Designing a nanobody against a bacterial glycosyltransferase

A histidine in a loop of our target, a Planctomycetota glycosyltransferase, offered a binder both a ring to lean on and a hydrogen-bonding partner. The site around it mixed hydrophobic patches with charged helices.

The target sequence was: MNTEMSTHGHNCVLLFARSPTRGQVKTRLAAEIGEESAAGLYKCFVEDSVSLIESLDAERKVCYHPAEAKSEFSGWLGEQHRYAPQQGDNLGERLKNAFSDAFGKGFAKVAAIGSDSPDLPVEFLQQAFGELASHDTVIGPSSDGGYYLIGFSRSSFLPDAFDNIAWGSDAVFEQTVCMLRQHGLTVRLLPLWHDIDTAADLKSLLLRTKNTPFEKSKTYLCLKSDGLWSALNV

The starting nanobody was: QVQLQESGGGLVQAGGSLRLSCKASGITVEDSIMTWYRQAPGKERELVALINRSGFPVTVDSVKGRFTISRDNVQNTVYLEMNNLKPEDTAVYYCNAHAKDTNIEYWGQGTQVTVSS

Co-folded model of the target and the binder:
């Protein structure tokens, strides 16, 4: 018979997000649709990602960057969430530190997600925690050659999985899987999913989410606002 | 027009082997992330194997050592070599492509693999 431990506070999801500062987020997209529009859209991505993890039966933490932005994030996303600064000089250190902190607080299974996939199905997060019941690690590969999700069980946490990774390249997924397997860890893969970085990615998002509940998302409504929709539809 | 056409499925006894093929047209497999998924009755679709643009192959641990993904850039085809098949490998297998320039996802129609005990 299942215990309460398999369905409650032993799971933690970490949402990695940046302050939506004009000119500092989504810069490739900003070159196509303008810095203000790109920052506003990124704001919507984060809001939809928070809604996603709020629906999950897991504890959740917003891992924000830069470290001084706590008041900005709590004023924006609400005082009811747990917040922690991303600490470290690069993404690998920030991930390493965030996982270490969560495991130090007693969580048995921890998964980190980014904020670039606003239409990420909640089922993928549910699957991630399900897989960690019997596998060491879980990874959700992204179409850009990285991952949208990485998860560990406490007993299998490997900080070295974040060392010597060419962050921002299309080799991130490959390098991470190689490191995990070199240390004898099992790796479970979630379905491949889409990051949104360009106007073409936004067009693809609109096509695949037509006539779905995503039409009620903040991202979809932001895209439908005056000017932005027209710019995408040429 | 992009098409992914799977073939090579069928009925096989436990311990047997099959080779699935996914012939692509309208896209280049070399420039795409190519993935095999499977879906057993009553279960969610799961990723089985992936080969990235650089040719790096990954299989999930449940089939590691038994399944191999590969591609032939001349024939524009991706393969899933399945050995030592087990009844739990019974599923519809789908080929999937993420094209380089558009980030558009394409699916094949699927091919049935049935492994009898």
């Amino acid at each position: 018979m299942n215990t309460e431990m398999s369905t409650h506070g032993h799971n933690c999801v970490l949402l990695f997000a940046r302050s939506p500062t004009r000119g500092q987020v989504k810069t490739r997209l900003a070159a196509e649709i303008g810095e203000e529009s790109a920052a506003g859209l990124y704001k919507c991505f984060v809001e939809d990602s928070v809604s996603l993890i709020e629906s999950l039966d897991a504890e959740r933490k917003v891992c924000y960057h830069p470290a001084e932005a706590k008041s900005e994030f709590s004023g924006w996303l609400g005082e009811q969430h747990r917040y922690a600064p991303q600490q470290g000089d690069n993404l690998g250190e920030r991930l390493k530190n965030a996982f270490s902190d969560a495991f130090g607080k007693g969580f048995a299974k921890v998964a980190a997600i980014g904020s670039d996939s606003p239409d990420l199905p909640v089922e993928f997060l549910q699957q991630a925690f399900g897989e960690l019941a019997s596998h060491d690690t879980v990874i959700g590969p992204s179409s850009d050659g990285g991952y949208y999700l990485i998860g560990f069980s406490r007993s299998s946490f490997l900080p070295d999985a974040f060392d010597n990774i060419a962050w921002g390249s299309d080799a991130v997924f490959e390098q991470t899987v190689c490191m995990l397997r070199q240390h004898g860890l099992t790796v479970r893969l979630l379905p491949l999913w889409h990051d949104i970085d360009t106007a073409a990615d936004l067009k693809s998002l609109l096509l695949r989410t037509k006539n779905t509940p995503f039409e009620k998302s903040k991202t979809y409504l932001c895209l439908k606002s005056d000017g932005l929709w027209s710019a995408l539809n040429v | 027009q992009v098409q992914l056409q799977e073939s090579g499925g069928g009925l096989v006894q436990a311990g047997g082997s099959l080779r699935l093929s996914c012939k692509a047209s309208g896209i280049t497999v070399e420039d795409s992330i190519m993935t095999w998924y499977r879906q057993a009755p009553g279960k969610e679709r799961e990723l089985v194997a992936l080969i990235n643009r650089s040719g790096f192959p990954v299989t999930v641990d449940s089939v590691k050592g038994r399944f191999t993904i590969s591609r032939d850039n001349v024939q524009n085809t991706v393969y899933l070599e399945m050995n030592n098949l087990k009844p739990e490998d019974t599923a519809v297998y789908y080929c999937n492509a993420h094209a380089k320039d558009t980030n558009i996802e394409y699916w094949g129609q699927g091919t049935q693999v049935t492994v009898s005990s």

All structures and binding effects here were computed, and only experiments could confirm them. Numbering is sequential along each chain, without an antibody scheme.

Initially, the nanobody's CDR3 met that histidine, His194, while CDR2 faced the target helix bearing Phe173, and the framework covered target Leu189 and its neighbours. Each variant altered the best nanobody so far, the incumbent.

1. His98→Leu replaced a CDR3 ring that lay against target Ser143, Leu192 and His194, hydrogen-bonding to the last. Predicted binding was weaker. No reliable pose emerged, but leucine's side chain cannot make that hydrogen bond and lacks a flat ring, and either loss may have mattered.

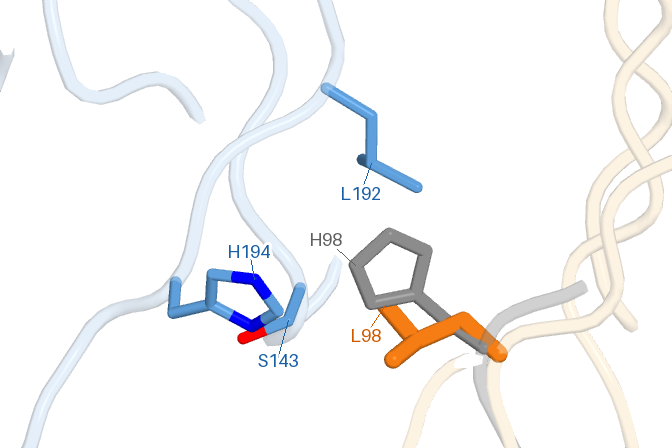
His98→Leu, with the old side chain gray, the new one orange, and target Ser143, Leu192 and His194 blue. These views use one predicted model apiece and draw its polar contacts as dashes; only those that persist from model to model count as bonds in the text.

2. Asn103→Arg changed a CDR3 residue that hydrogen-bonded to target Ser143 and, through its backbone, Ser204. The substitution was predicted to strengthen binding and was kept. Arginine retained the backbone bond, rested on target Ala200 and formed a salt bridge with Asp201, which probably outweighed losing Ser143. Binder Leu50 also gained contact with target Phe173.

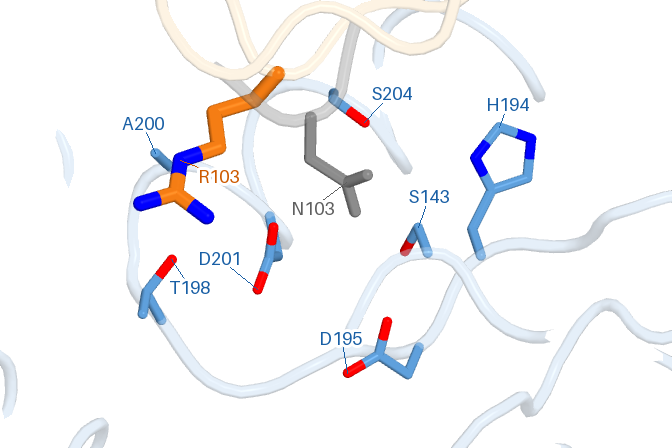
Asn103→Arg beside target Ser143, Ala200, Asp201 and Ser204.

3. Leu50→Pro/Val58→Ile altered two CDR2 residues touching target Phe173, with the leucine also reaching Pro141 and the valine Leu189. The pair was predicted to be severely damaging. The complex could not be modelled reliably. Proline may have distorted the backbone, or isoleucine crowded the patch.

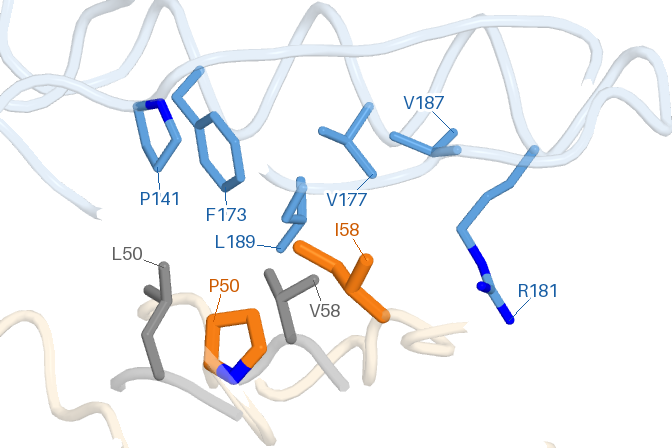
Leu50→Pro/Val58→Ile near target Pro141, Phe173 and Leu189.

4. Leu50→Arg put a positive charge where leucine met target Pro141 and Phe173. Predicted binding was far weaker, and no convincing pose appeared. Those nonpolar rings presumably offered little compensation for burying a long, charged side chain.

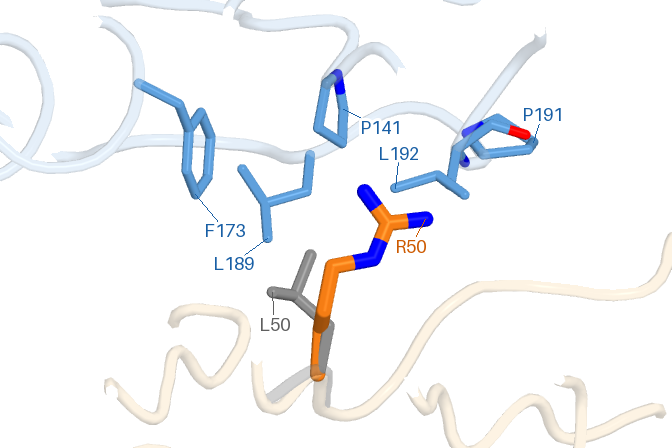
Leu50→Arg overlaid on the earlier pose, near target Pro141 and Phe173.

5. Ile104→Phe enlarged a CDR3 residue that only grazed target Ser204. This was predicted to be advantageous, and the variant became the incumbent. The ring settled against target Ser204 and Leu207, apparently covering helix surface beyond isoleucine's reach. Binder Val58 also picked up target Val177.

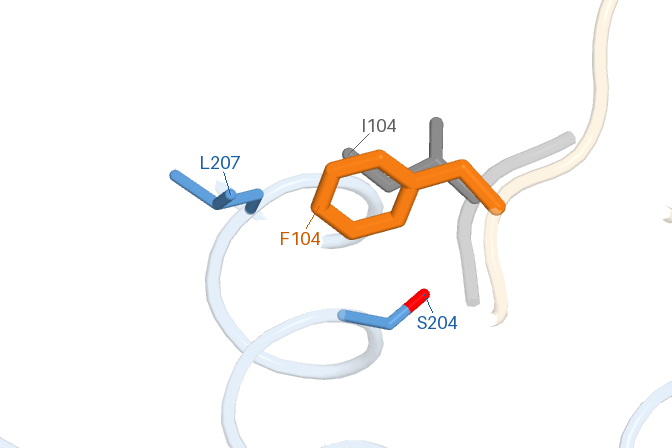
Ile104→Phe with target Ser204 and Leu207.

6. Phe56→Trp widened the CDR2 ring resting on target Glu174 and Cys178. It was predicted to weaken binding greatly. Without a dependable pose the cause stayed unclear, though the larger ring may have fitted poorly in this particular incumbent.

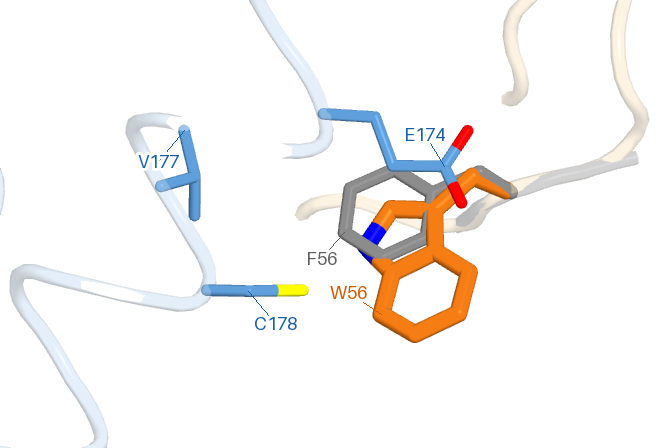
Phe56→Trp overlaid on the earlier pose, beside target Glu174, Val177 and Cys178.

7. Ser54→Asp/Val58→Ser changed a CDR2 serine hydrogen-bonded to target Glu174 and the valine touching target Phe173, Val177 and Leu189. Predicted binding was much weaker, leaving the nanobody's placement uncertain. Repulsion between aspartate and Glu174 was one plausible cause, and lost hydrophobic contact another.

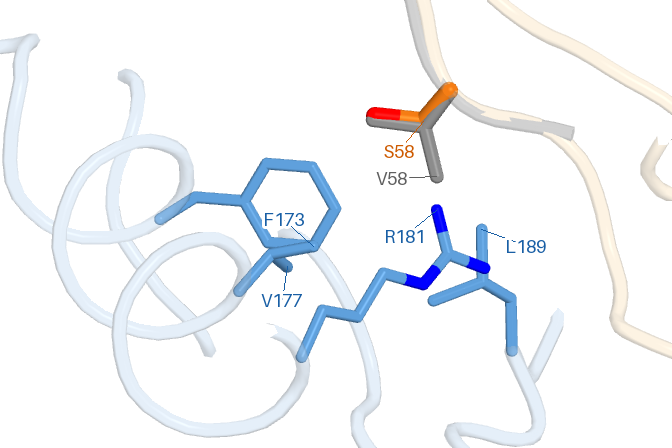
Val58→Ser overlaid on the earlier pose, near target Phe173, Val177 and Leu189.

8. Asp31→Asn removed a negative charge from a CDR1 position with no lasting target contact. Predicted binding was stronger, so the substitution stayed. Asparagine found no steady partner either, and the contacts did not explain the gain.

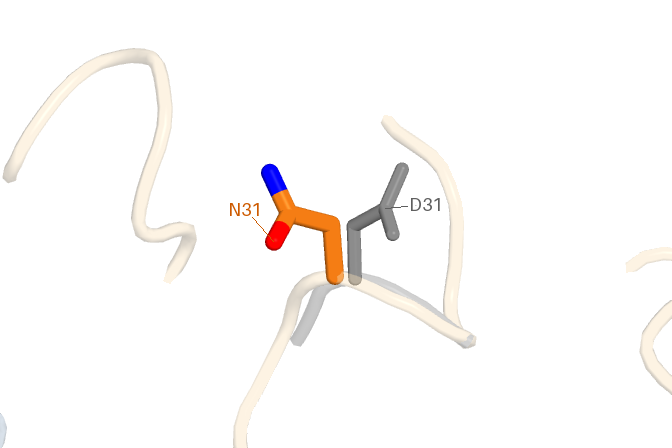
Asp31→Asn, with no target residue close enough to show.

9. Val58→Thr exchanged a methyl for a hydroxyl in the side chain touching target Phe173 and Leu189. The exchange was predicted to be highly damaging. No trustworthy pose resulted; in this incumbent, the hydroxyl may have been too enclosed by those hydrophobic residues.

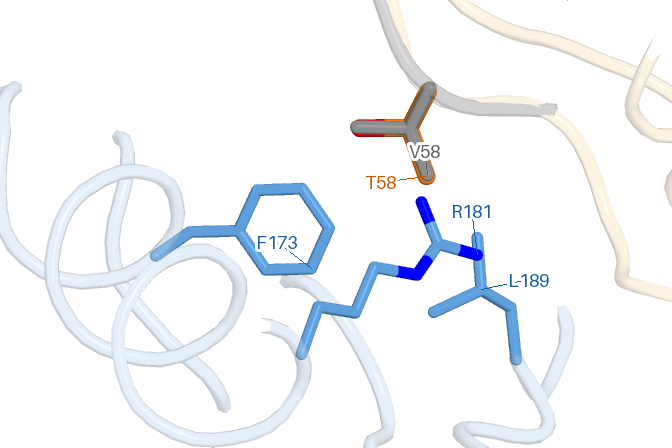
Val58→Thr overlaid on the earlier pose, with target Phe173, Arg181 and Leu189.

10. Phe104→Glu put an acid in place of the ring lying on target Ser204 and Leu207. This was predicted to weaken binding. Glutamate merely brushed both residues, suggesting that the ring's nonpolar coverage had been useful.

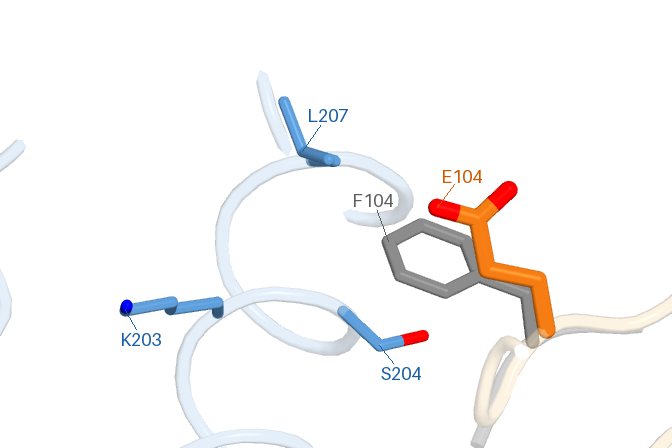
Phe104→Glu beside target Lys203, Ser204 and Leu207.

11. Phe104→Tyr added a hydroxyl to that same ring on target Ser204 and Leu207. Predicted binding was far weaker. The model gave no settled arrangement, but the site may have lacked room or a partner for a polar tip.

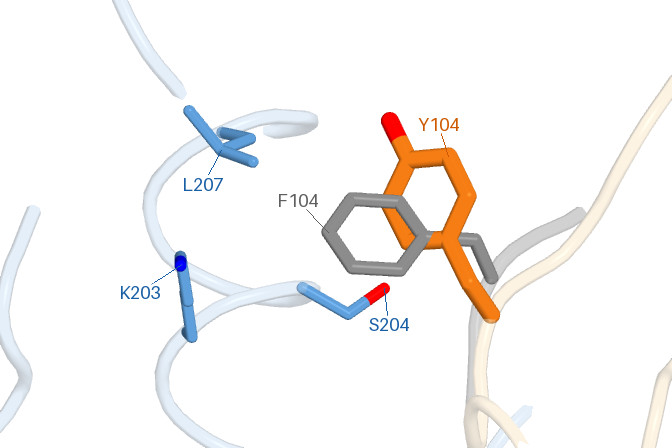
Phe104→Tyr beside target Lys203, Ser204 and Leu207.

12. Ile33→Val/Ser54→Thr/Phe56→Ile/Val58→Leu spanned CDR1 and CDR2. Binder Ile33 had touched target Ser143 and Leu192, and Ser54 had bonded to target Glu174. The phenylalanine had covered target Glu174, Val177 and Cys178, and the valine Phe173 and Leu189. Together they were predicted to be very damaging. No reliable pose was found; reshaping so many contacts perhaps spoiled the fit, with no single substitution identifiable as the cause.

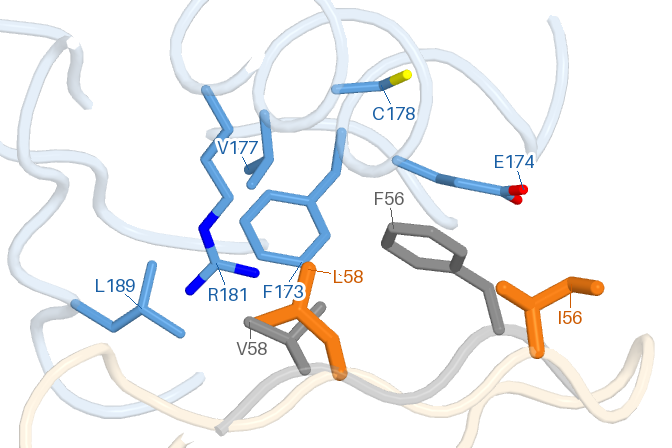
Phe56→Ile/Val58→Leu near target Phe173, Glu174, Cys178 and Leu189.

13. Arg103→Gly/Glu105→Met removed two CDR3 charges. The arginine had contacted target Ala200 and Ser204 and paired with Asp201, but sat near the target's like-charged Arg28; the glutamate had leaned on target His194. The pair was predicted to strengthen binding and was carried forward. Glycine's backbone hydrogen-bonded to target His194 and Ser204, while methionine lay against Leu192 and His194. Added packing and reduced repulsion may have repaid the lost salt bridge. Elsewhere, binder Val58 lost contact with target Leu189, and binder His98 with target Leu192.

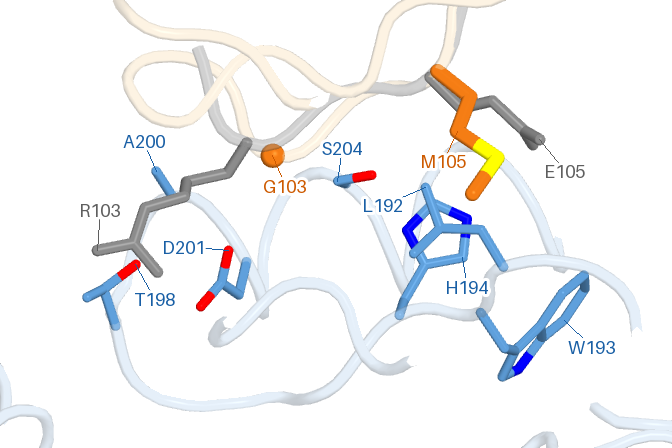
Arg103→Gly/Glu105→Met with target Leu192, His194, Asp201 and Ser204.

14. Thr102→Leu changed a CDR3 residue that skimmed target Ala200 and Ser204. Predicted binding was weaker. Leucine only grazed Ala200, and binder Arg53 lost a salt bridge with target Asp170, so the extra bulk apparently bought no useful packing.

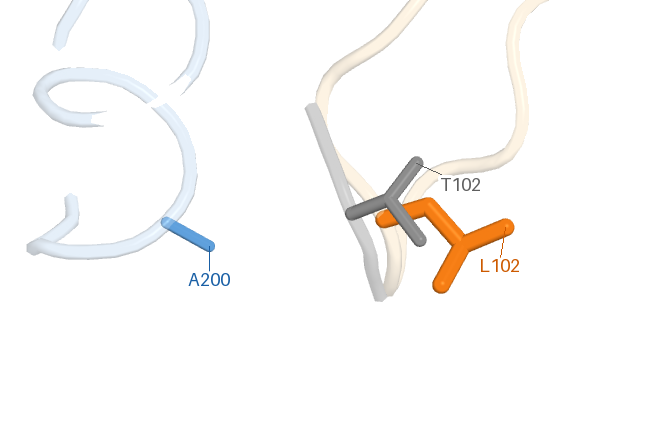
Thr102→Leu near target Ala200.

15. Val58→Thr came up again, with the valine now resting only on target Phe173. It was predicted to be advantageous and joined the incumbent. Threonine kept that contact, leaving the reversal from variant 9 without a clear explanation. Possibly the hydroxyl was easier to accommodate once this position no longer pressed on target Leu189.

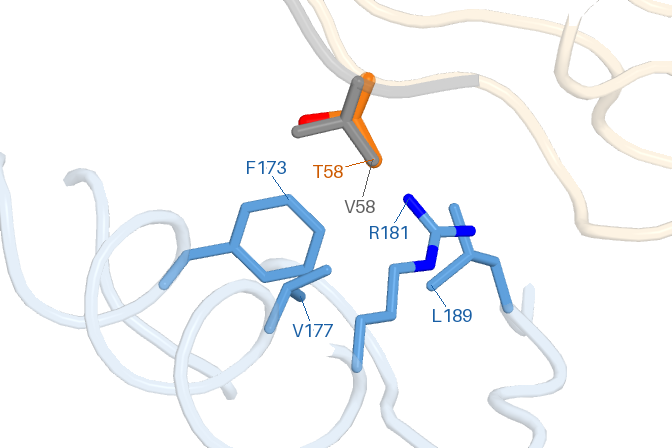
Val58→Thr with target Phe173, Val177, Arg181 and Leu189.

16. Phe56→Trp/His98→Tyr/Lys100→Arg/Gly103→Arg involved CDR2 and CDR3. The phenylalanine had touched target Glu174 and Cys178, and the histidine Ser143; the lysine lay near target Arg28, and glycine's backbone bonded to Ser204. Predicted binding was stronger, and all four were retained. Tryptophan spread across target Phe173, Glu174, Val177 and Cys178, while tyrosine met Ser143 and His194. Binder Arg103 kept the backbone bond, regained target Ala200 and the Asp201 salt bridge, and hydrogen-bonded to Thr198; binder Arg100 remained near target Arg28. Binder Thr58 traded target Phe173 for a hydrogen bond to Arg181, binder Lys64 stopped packing against that arginine, and binder Met105 gained target Trp193. Broader coverage probably helped, though no substitution could be credited alone.

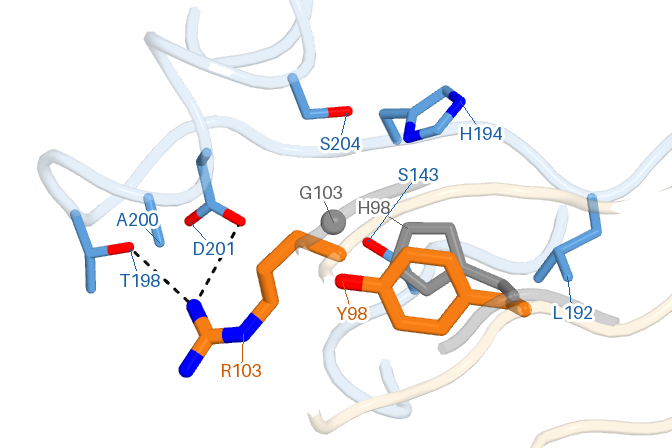
His98→Tyr/Gly103→Arg with target Ser143, His194, Thr198 and Asp201.

17. Leu50→Phe/Asn52→Tyr/Thr58→Asn/Phe104→Val altered, respectively, a contact with target Pro141, hydrogen bonds to Glu174 and Arg181, and the ring on Ser204 and Leu207. The combination was predicted to weaken binding sharply. No credible pose emerged; crowding in CDR2, lost hydrogen bonds or reduced CDR3 coverage could each have contributed.

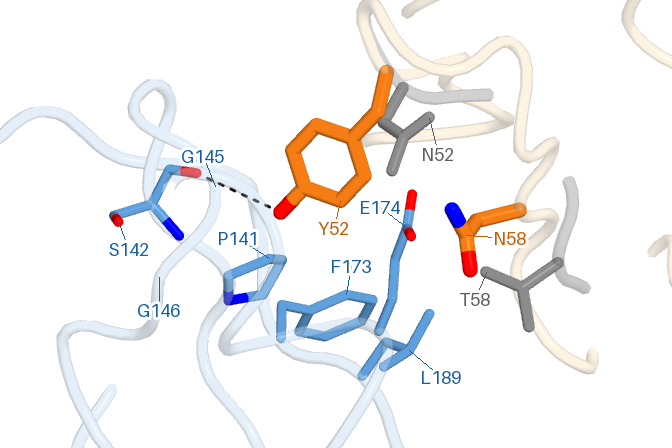
Asn52→Tyr/Thr58→Asn near target Pro141, Phe173 and Glu174.

The best design was variant 16, with far stronger predicted binding than the start and a confidently modelled interface. It carried Asp31→Asn/Phe56→Trp/Val58→Thr/His98→Tyr/Lys100→Arg/Asn103→Arg/Ile104→Phe/Glu105→Met.

Its sequence was: QVQLQESGGGLVQAGGSLRLSCKASGITVENSIMTWYRQAPGKERELVALINRSGWPTTVDSVKGRFTISRDNVQNTVYLEMNNLKPEDTAVYYCNAYARDTRFMYWGQGTQVTVSS

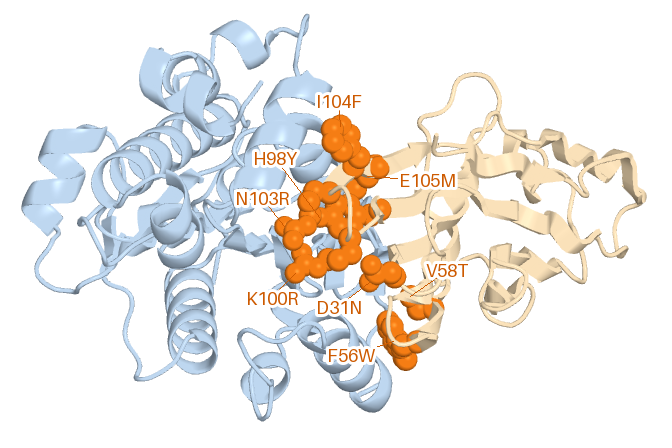
The final complex, with the target pale blue, the binder pale orange and the changed side chains as orange spheres.

So what did this target want? In CDR3, the predictions favored phenylalanine at 104 against target Ser204 and Leu207, and a polar ring at 98 with methionine at 105 around target His194. Arginine at 103 suited target Asp201, although glycine also served in combination. In CDR2, they favored leucine at 50 on target Pro141, an aromatic at 56 along the target helix, and compact valine or threonine at 58. The unchanged framework supplied salt bridges from Glu46 and Asp61 to target Arg188 and Arg181, plus hydrophobic cover for target Leu189.

The predictions argued against arginine at binder position 50, leucine at 98 or 102, and glutamate or tyrosine at 104. Trp56 and Thr58 each appeared in both a rejected variant and the final design, so their predicted value depended on the rest of the nanobody.